The target is a PilZ domain-containing protein from Nitrospinota.

Target sequence: MRRQILSFLETLPATELLKFRAVLNKIIEEKLPSKNGKRKSQRASVKISATANIEREMEFFNKTHKITINDISTEGLSFTTEAPVISNDILSVTFRSPNNGEQKSVNCQAVRVKETHQNSYWEYRVGAKAVDQKTVRAYREMLKNRGRF

Starting minibinder sequence: HRRLTPEEQRLVQAARDFQERLRRLPKGDPRGIEAAREFLREVKKVNERAFLQVAAEFRSITDEALAEASQ

Here is the predicted structure of the unmutated complex.
Amino acid sequence: MRRQILSFLETLPATELLKFRAVLNKIIEEKLPSKNGKRKSQRASVKISATANIEREMEFFNKTHKITINDISTEGLSFTTEAPVISNDILSVTFRSPNNGEQKSVNCQAVRVKETHQNSYWEYRVGAKAVDQKTVRAYREMLKNRGRF
Amino acid sequence: HRRLTPEEQRLVQAARDFQERLRRLPKGDPRGIEAAREFLREVKKVNERAFLQVAAEFRSITDEALAEASQ
Repeated sequence: MRRQILSFLETLPATELLKFRAVLNKIIEEKLPSKNGKRKSQRASVKISATANIEREMEFFNKTHKITINDISTEGLSFTTEAPVISNDILSVTFRSPNNGEQKSVNCQAVRVKETHQNSYWEYRVGAKAVDQKTVRAYREMLKNRGRF
Repeated sequence: HRRLTPEEQRLVQAARDFQERLRRLPKGDPRGIEAAREFLREVKKVNERAFLQVAAEFRSITDEALAEASQ
């Protein structure tokens, strides 16, 4: 489905695409306002290449995406991606610990999304909160026992 | 192997209807945008979260199409 839509849209004049983008921007801005929140926990600054599966209501949009994790804390993580993340998205994030190479998989929920339009794509800066106690415990153990990132 | 809920079935049908309309339209026809907007309206009737996810995906696809046009 995604390729079919892209192939069709590529045949349209840029003026029509810009008008459609404006409609889509209005929908997103009205329903999903971007907000910054204050952090309550210590964070380790990192730069970890990872993958995320973002849960979609429509299965044909379900896909694994590349992300870059920028912070890890006991309560969650932050990352950047080109994948369109919206507030309250549920994500399954998979990464390798930089300390020992062990693969970790965690479940989190996007609670902050900042969108920045670059000329030809959107960059999403996402703050994601752990959604279960197992994930919180895994983060605590990793930060406590593995030193600085 | 999971059965689709009635809502999921409606979303699948709306997606099929949209794909069929795009397939029948000539290349370069701006009615393709109208079809996409109708699809968004149908999705919104069923599931607000699905609607917002589709809007975000369409914005991503639209920017990709604009980038291809500038190359």

All structures, and the effects of all edits, are computed predictions rather than measurements.

## Candidate 1: Gln19 to Arg

Gln19, in the binder's first helix, lies against target Met1 and Gln4 and hydrogen bonds to Gln4 through both its backbone and its side chain. Changing it to Arg leaves computed binding about level with the starting design, which remains the baseline. Arg keeps both neighbors and the backbone bond but loses the side-chain bond, suggesting that the latter adds little in this setting.

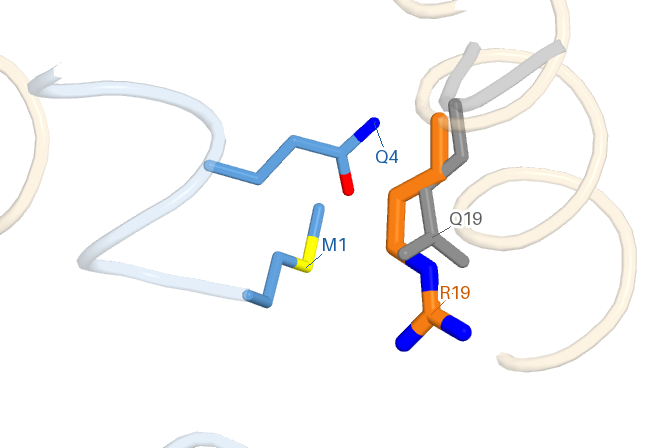
Binder Gln19 to Arg beside target Met1 and Gln4, with the old side chain gray, the new one orange and target residues blue. These views use one predicted model apiece and draw its polar contacts as dashes; the text follows the consensus of the predictions, so the two can differ.

## Candidate 2: Asp29 to Glu

This edit lengthens Asp29, a binder loop residue that only grazes target Phe8 and Leu12. Predicted binding is essentially unchanged, and Asp stays. Glu makes the same marginal contact, probably because a longer acid has no more to offer these hydrophobic side chains.

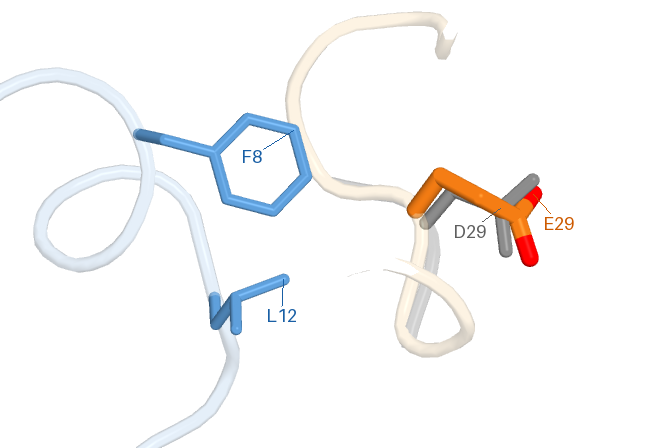
Binder Asp29 to Glu, shown with target Phe8 and Leu12.

## Candidate 3: Thr62 to Val

In the binder's third helix, Thr62 rests on target Leu17. The edit to Val, which swaps a hydroxyl for a methyl group, is predicted to be tolerated without benefit and is not kept. Val reaches target Phe20 and Arg21 as well as Leu17, while binder Arg49 gains a salt bridge to target Glu57 and gives up contacts with Ser87 and Asn88. These gains and losses may cancel.

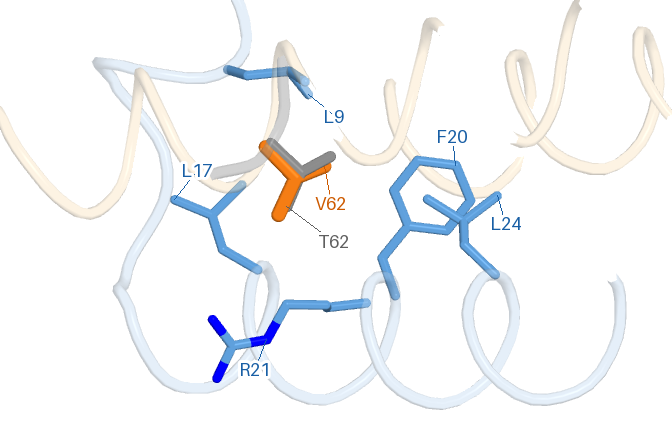
Binder Thr62 to Val among target Leu9, Leu17, Phe20, Arg21 and Leu24.

## Candidate 4: Ala56 to Val

Val replaces Ala56, which sits in the binder's third helix just within reach of target Ile28, Pro84 and Ile86. Computed binding holds steady, so the baseline is retained. Val meets those residues more fully, but binder Gln53 loses its hydrogen bond to the backbone of target Glu55. There appears to be room for a small branched side chain, with little reward for supplying one.

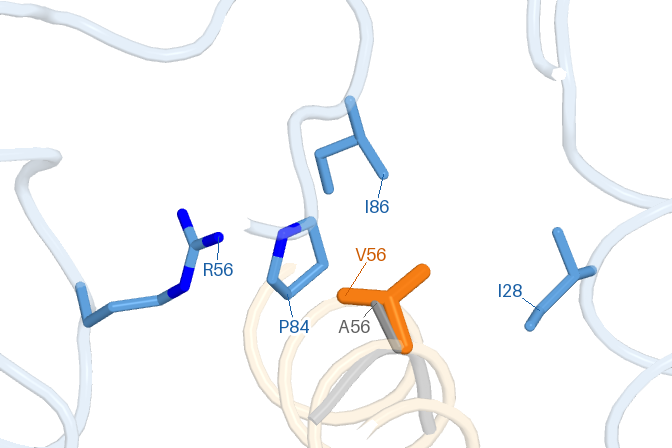
Binder Ala56 to Val, with target Ile28, Arg56, Pro84 and Ile86.

## Candidate 5: Ala65 to Trp

Toward the end of the binder's third helix, Ala65 touches target Leu9 and Glu10. Placing Trp here is predicted to weaken binding, and the edit is dropped. Trp has the same partners, but binder Leu22, Leu25 and Arg37 lose contact with target Ile5, Phe8 and Phe20, respectively. Accommodating the large ring may disturb the fit of distant parts of the binder.

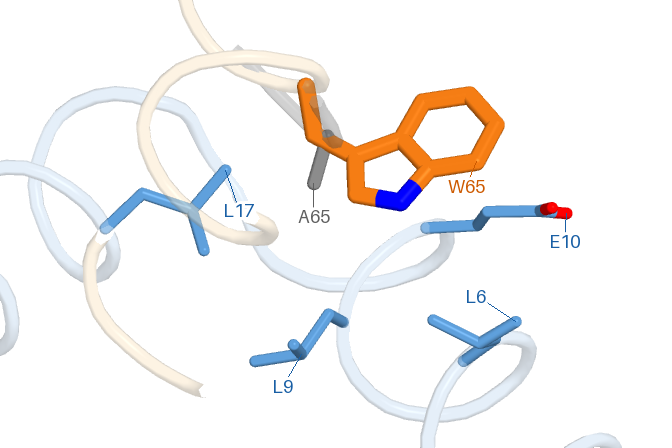
Binder Ala65 to Trp near target Leu6, Leu9, Glu10 and Leu17.

## Candidate 6: Val54 to Thr

Val54, in the binder's third helix, leans on target Phe61. The edit to Thr makes no appreciable difference to predicted binding and is not carried forward. Thr preserves the contact, plausibly because it shares the branched shape of Val. Elsewhere, binder Ser60 trades a hydrogen bond to target Arg2 for contact with target Pro84.

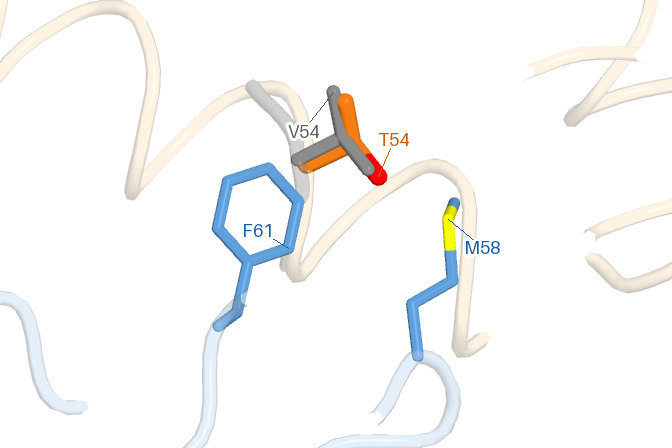
Binder Val54 to Thr beside target Met58 and Phe61.

## Candidate 7: Phe58 to Tyr

This edit adds a hydroxyl to binder Phe58, whose ring extends from the third helix toward target Ile5, Phe20 and Leu24. Tyr is predicted to be tolerated but no better, so Phe remains. The new ring keeps all of these partners, although some contacts of the binder's second helix rearrange. Either aromatic side chain seems able to cover this hydrophobic patch.

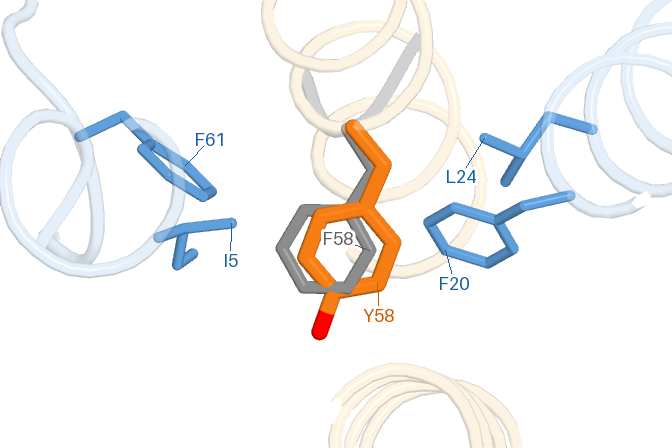
Binder Phe58 to Tyr among target Ile5, Phe20, Leu24 and Phe61.

## Candidate 8: Asp63 to Asn

Asp63, in the binder's third helix, forms a salt bridge with target Arg21 and hydrogen bonds with target His117 and Trp122. Changing it to Asn is predicted to strengthen binding, and this candidate becomes the baseline.

Asn hydrogen bonds to target Arg21 and Glu115 and lies against Trp122. A neutral amide can both accept and donate hydrogen bonds, so it may suit a site holding opposite charges better than Asp, which would attract the target's Arg21 but repel its Glu115. Other contacts change too, with binder Ile33 and Arg37 now reaching target Glu16 and Val23, respectively.

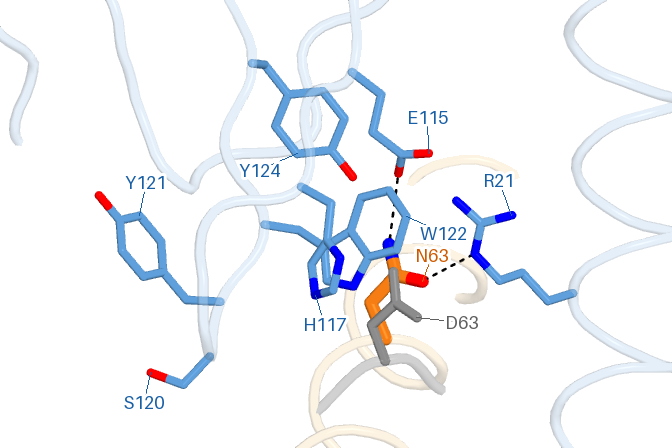
Binder Asp63 to Asn, with target residues including Arg21, Glu115, His117 and Trp122.

## Candidate 9: Ile33 to Trp

From the binder's second helix, Ile33 contacts target Leu12, Glu16 and Phe20. With Trp in its place, computed binding roughly matches the new baseline, which stands. Trp adds contact with target Leu9 and a hydrogen bond to Glu16, but binder Leu25 and Arg37 lose their hydrophobic partners on the target. The local gain is possibly offset by these losses.

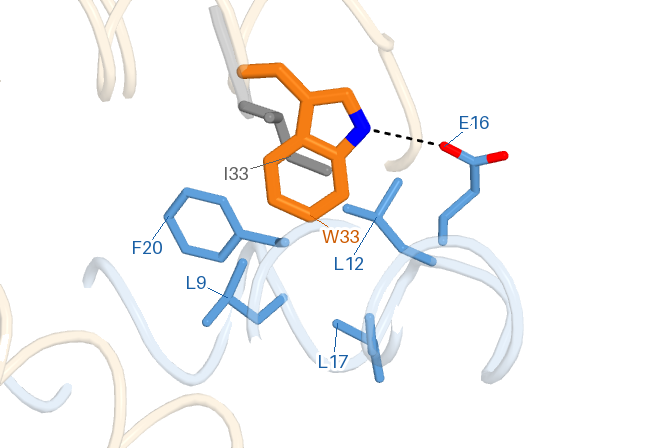
Binder Ile33 to Trp among target Leu9, Leu12, Glu16, Leu17 and Phe20.

## Candidate 10: Arg37 to Val

Binder Arg37, also in the second helix, lies along target Phe20 and Val23. Shortening it to Val is predicted to be neutral, and the edit is not adopted. Of the two, Val reaches only Phe20, which binder Thr62 now touches as well. Neither the length nor the charge of Arg seems essential here.

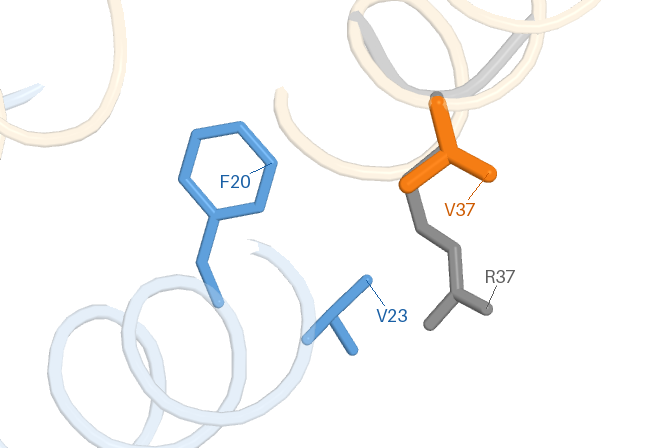
Binder Arg37 to Val next to target Phe20 and Val23.

## Candidate 11: Ala56 to Met

Met replaces binder Ala56, which makes only glancing contact with target Ile28, Pro84 and Ile86. Computed binding goes down, and Ala is retained. Met engages all of these and target Tyr124, but binder Arg49 and Gln53 lose hydrogen bonds to the target backbone at Asn88 and Glu55. Since Val is tolerated on the earlier baseline, the likely difficulty is size: the longer Met may displace neighboring interactions as it fills the space.

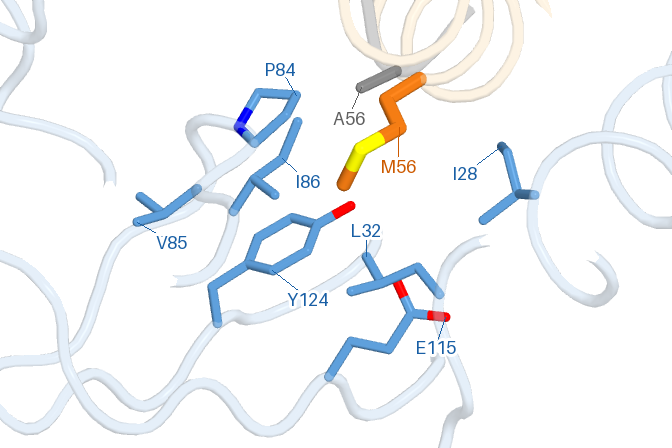
Binder Ala56 to Met, with target residues including Ile28, Pro84, Ile86 and Tyr124.

## Candidate 12: Val12 to Ile

Val12, in the binder's first helix, brushes target Phe60. Extending it to Ile leaves predicted binding much as it was, and the baseline does not change. Ile sits more firmly against the ring, but one extra carbon apparently contributes too little to matter.

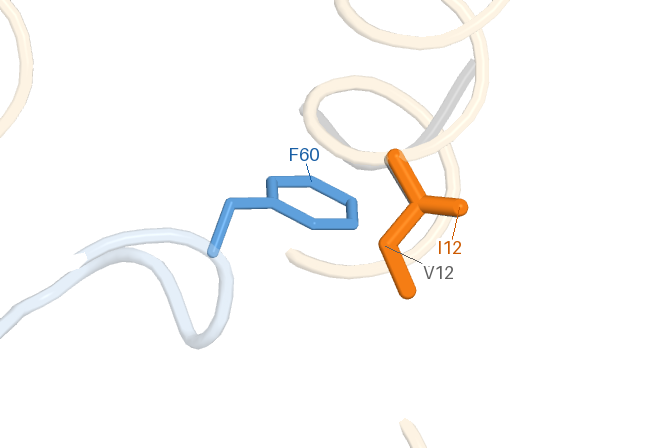
Binder Val12 to Ile beside target Phe60.

## Candidate 13: Asn63 to Trp

Binder Asn63 hydrogen bonds to target Arg21 and Glu115 and touches Trp122. The edit to Trp is predicted to be damaging, so Asn stays. The new ring lies against target Arg21, His117 and Trp122 but makes neither hydrogen bond. Taken with the Asp comparison, this suggests that the site favors a compact, neutral polar group over either charge or bulk.

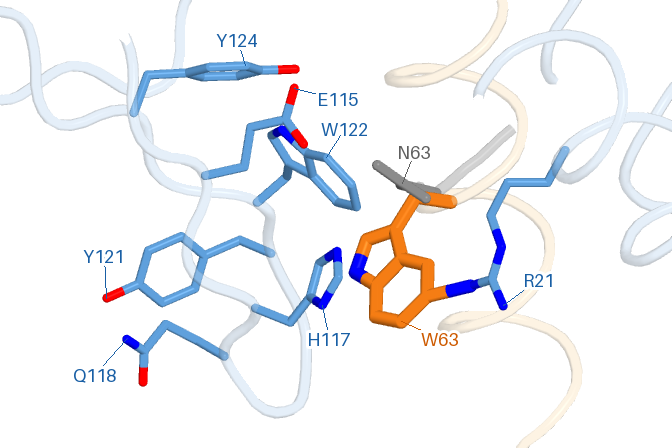
Binder Asn63 to Trp, with target residues including Arg21, Glu115, His117 and Trp122.

## Candidate 14: Gln19 to Arg

The edit of candidate 1 recurs on the baseline carrying Asn63, where binder Gln19 still contacts target Met1 and hydrogen bonds to target Gln4. Computed binding goes up sharply, and the design with both Arg19 and Asn63 becomes the baseline.

Arg keeps both neighbors and this time retains the side-chain bond to target Gln4 along with the backbone bond. Farther away, binder Arg59 regains a hydrogen bond to target Tyr124, while binder Asn63 loses its bond to target Glu115. These mixed changes do not explain so large a gain. Because the same edit is neutral alongside binder Asp63, its predicted benefit appears to depend on Asn63.

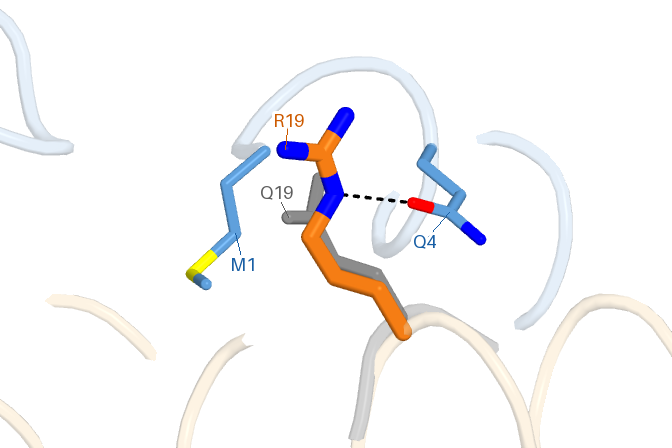
Binder Gln19 to Arg, shown with target Met1 and Gln4.

## Candidate 15: Ala55 to Glu

In the baseline, Ala55 of the binder's third helix sits against target Ile28. Changing it to Glu is predicted to weaken binding greatly, and the edit is discarded. Glu finds no stable partner and the binder moves on the target, with binder Arg19 losing contacts to target Gln4 and binder Glu48 losing its salt bridge to target Lys31. A larger, charged side chain probably cannot be buried against this hydrophobic surface.

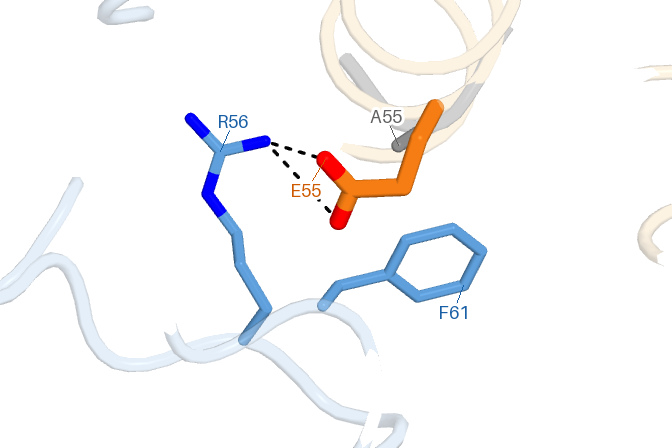
Binder Ala55 to Glu with target Arg56 and Phe61, the old binder overlaid on the new pose.

## Candidate 16: Pro30 to Ile

Pro30 begins the binder's second helix and has only slight contact with target Leu12. With Ile here, computed binding falls steeply, and Pro is kept. The candidate cannot be placed reliably on the target, so its contacts offer no explanation. Proline restricts the backbone and often suits the start of a helix, so it may help shape the preceding loop.

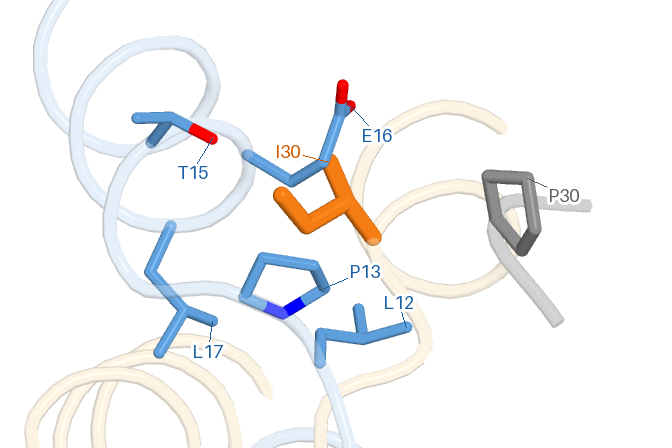
Binder Pro30 to Ile, overlaid on the baseline pose near target Leu12, Pro13, Thr15, Glu16 and Leu17.

## Candidate 17: Leu25 to Trp

Leu25, in the loop between the binder's first two helices, rests against target Phe8. The edit to Trp is predicted to be severely damaging and is not retained. The resulting arrangement of the two proteins is too uncertain for new contacts to be assigned. One possibility is that the ring is too large for the space between the loop and the target.

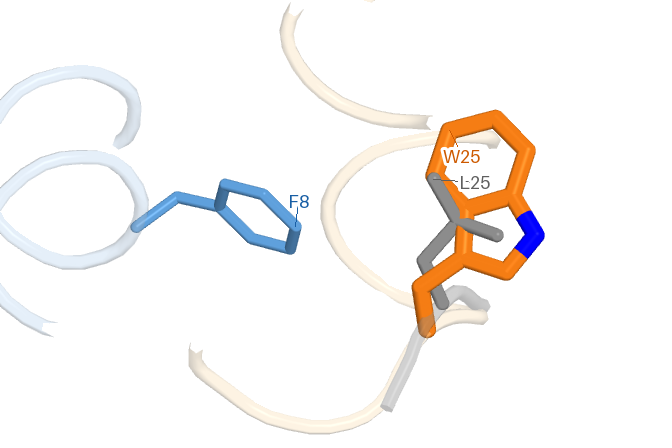
Binder Leu25 to Trp, overlaid on the baseline pose beside target Phe8.

## Candidate 18: Phe18 to Trp

Trp replaces Phe18, which contacts target Ile5 from the binder's first helix. Computed binding goes down by a wide margin, leaving the baseline in place. Trp keeps Ile5 and adds target Met1, but binder Leu22, Ala55 and Ala56 separate from target Ile5, Ile28 and Pro84, respectively. The larger ring may act as a wedge that loosens the fit of both the first and third helices.

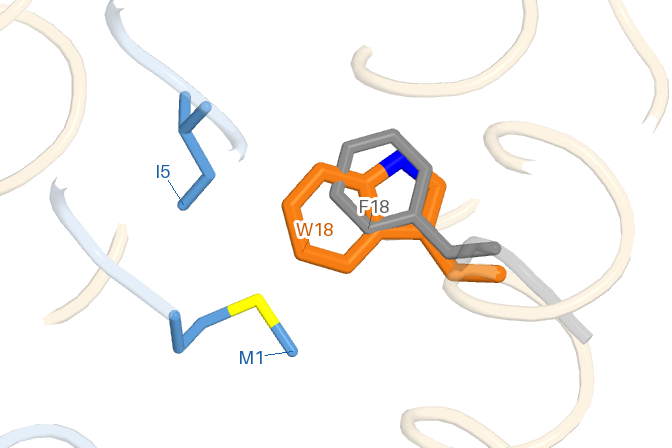
Binder Phe18 to Trp next to target Met1 and Ile5.

## Final design

The best design is candidate 14, which carries Asp63 to Asn and Gln19 to Arg. It is predicted to bind far better than the starting design, and its interface is modelled with confidence.

Final sequence: HRRLTPEEQRLVQAARDFRERLRRLPKGDPRGIEAAREFLREVKKVNERAFLQVAAEFRSITNEALAEASQ

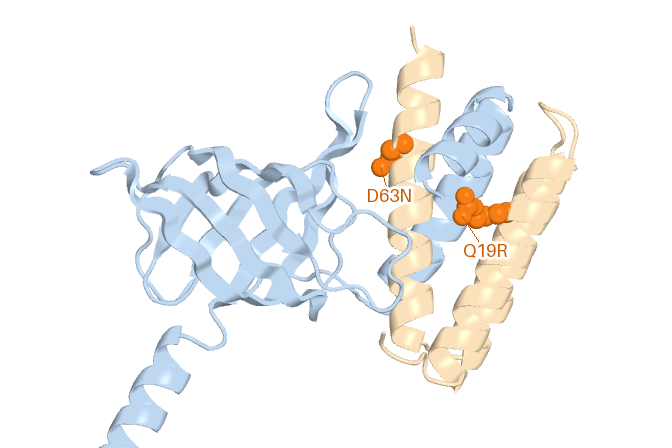
The whole final complex, with the target pale blue, the binder pale orange and the edited binder side chains Arg19 and Asn63 as orange spheres.

## What the predictions favor

Much of the modelled interface lies along the binder's third helix, where Phe58, Ile61 and Leu66 cover hydrophobic target residues including Ile5, Leu6, Leu17, Phe20 and Leu24. Around them, binder Glu48, Arg49, Glu57, Arg59 and Glu64 form salt bridges with target Lys31, Asp89, Arg56, Glu115 and Arg2, respectively, although no edit tests these pairs directly. Binder Phe18, Leu22 and Leu25 add a hydrophobic surface over target Ile5 and Phe8.

The predictions favor a neutral amide at binder position 63, near target Arg21 and Trp122, and, with that in place, Arg at binder position 19 against target Met1 and Gln4. They also favor keeping the binder's Phe18, Leu25 and Pro30, with small side chains at positions 55, 56 and 65. Binder positions 12, 29, 33, 37, 54, 58 and 62 accept the alternatives tried without clear gain. The binder edits to avoid are Glu at 55, Met at 56, Ile at 30 and Trp at 18, 25, 63 or 65. Against this target, added bulk often costs contacts elsewhere, even when it makes new ones locally.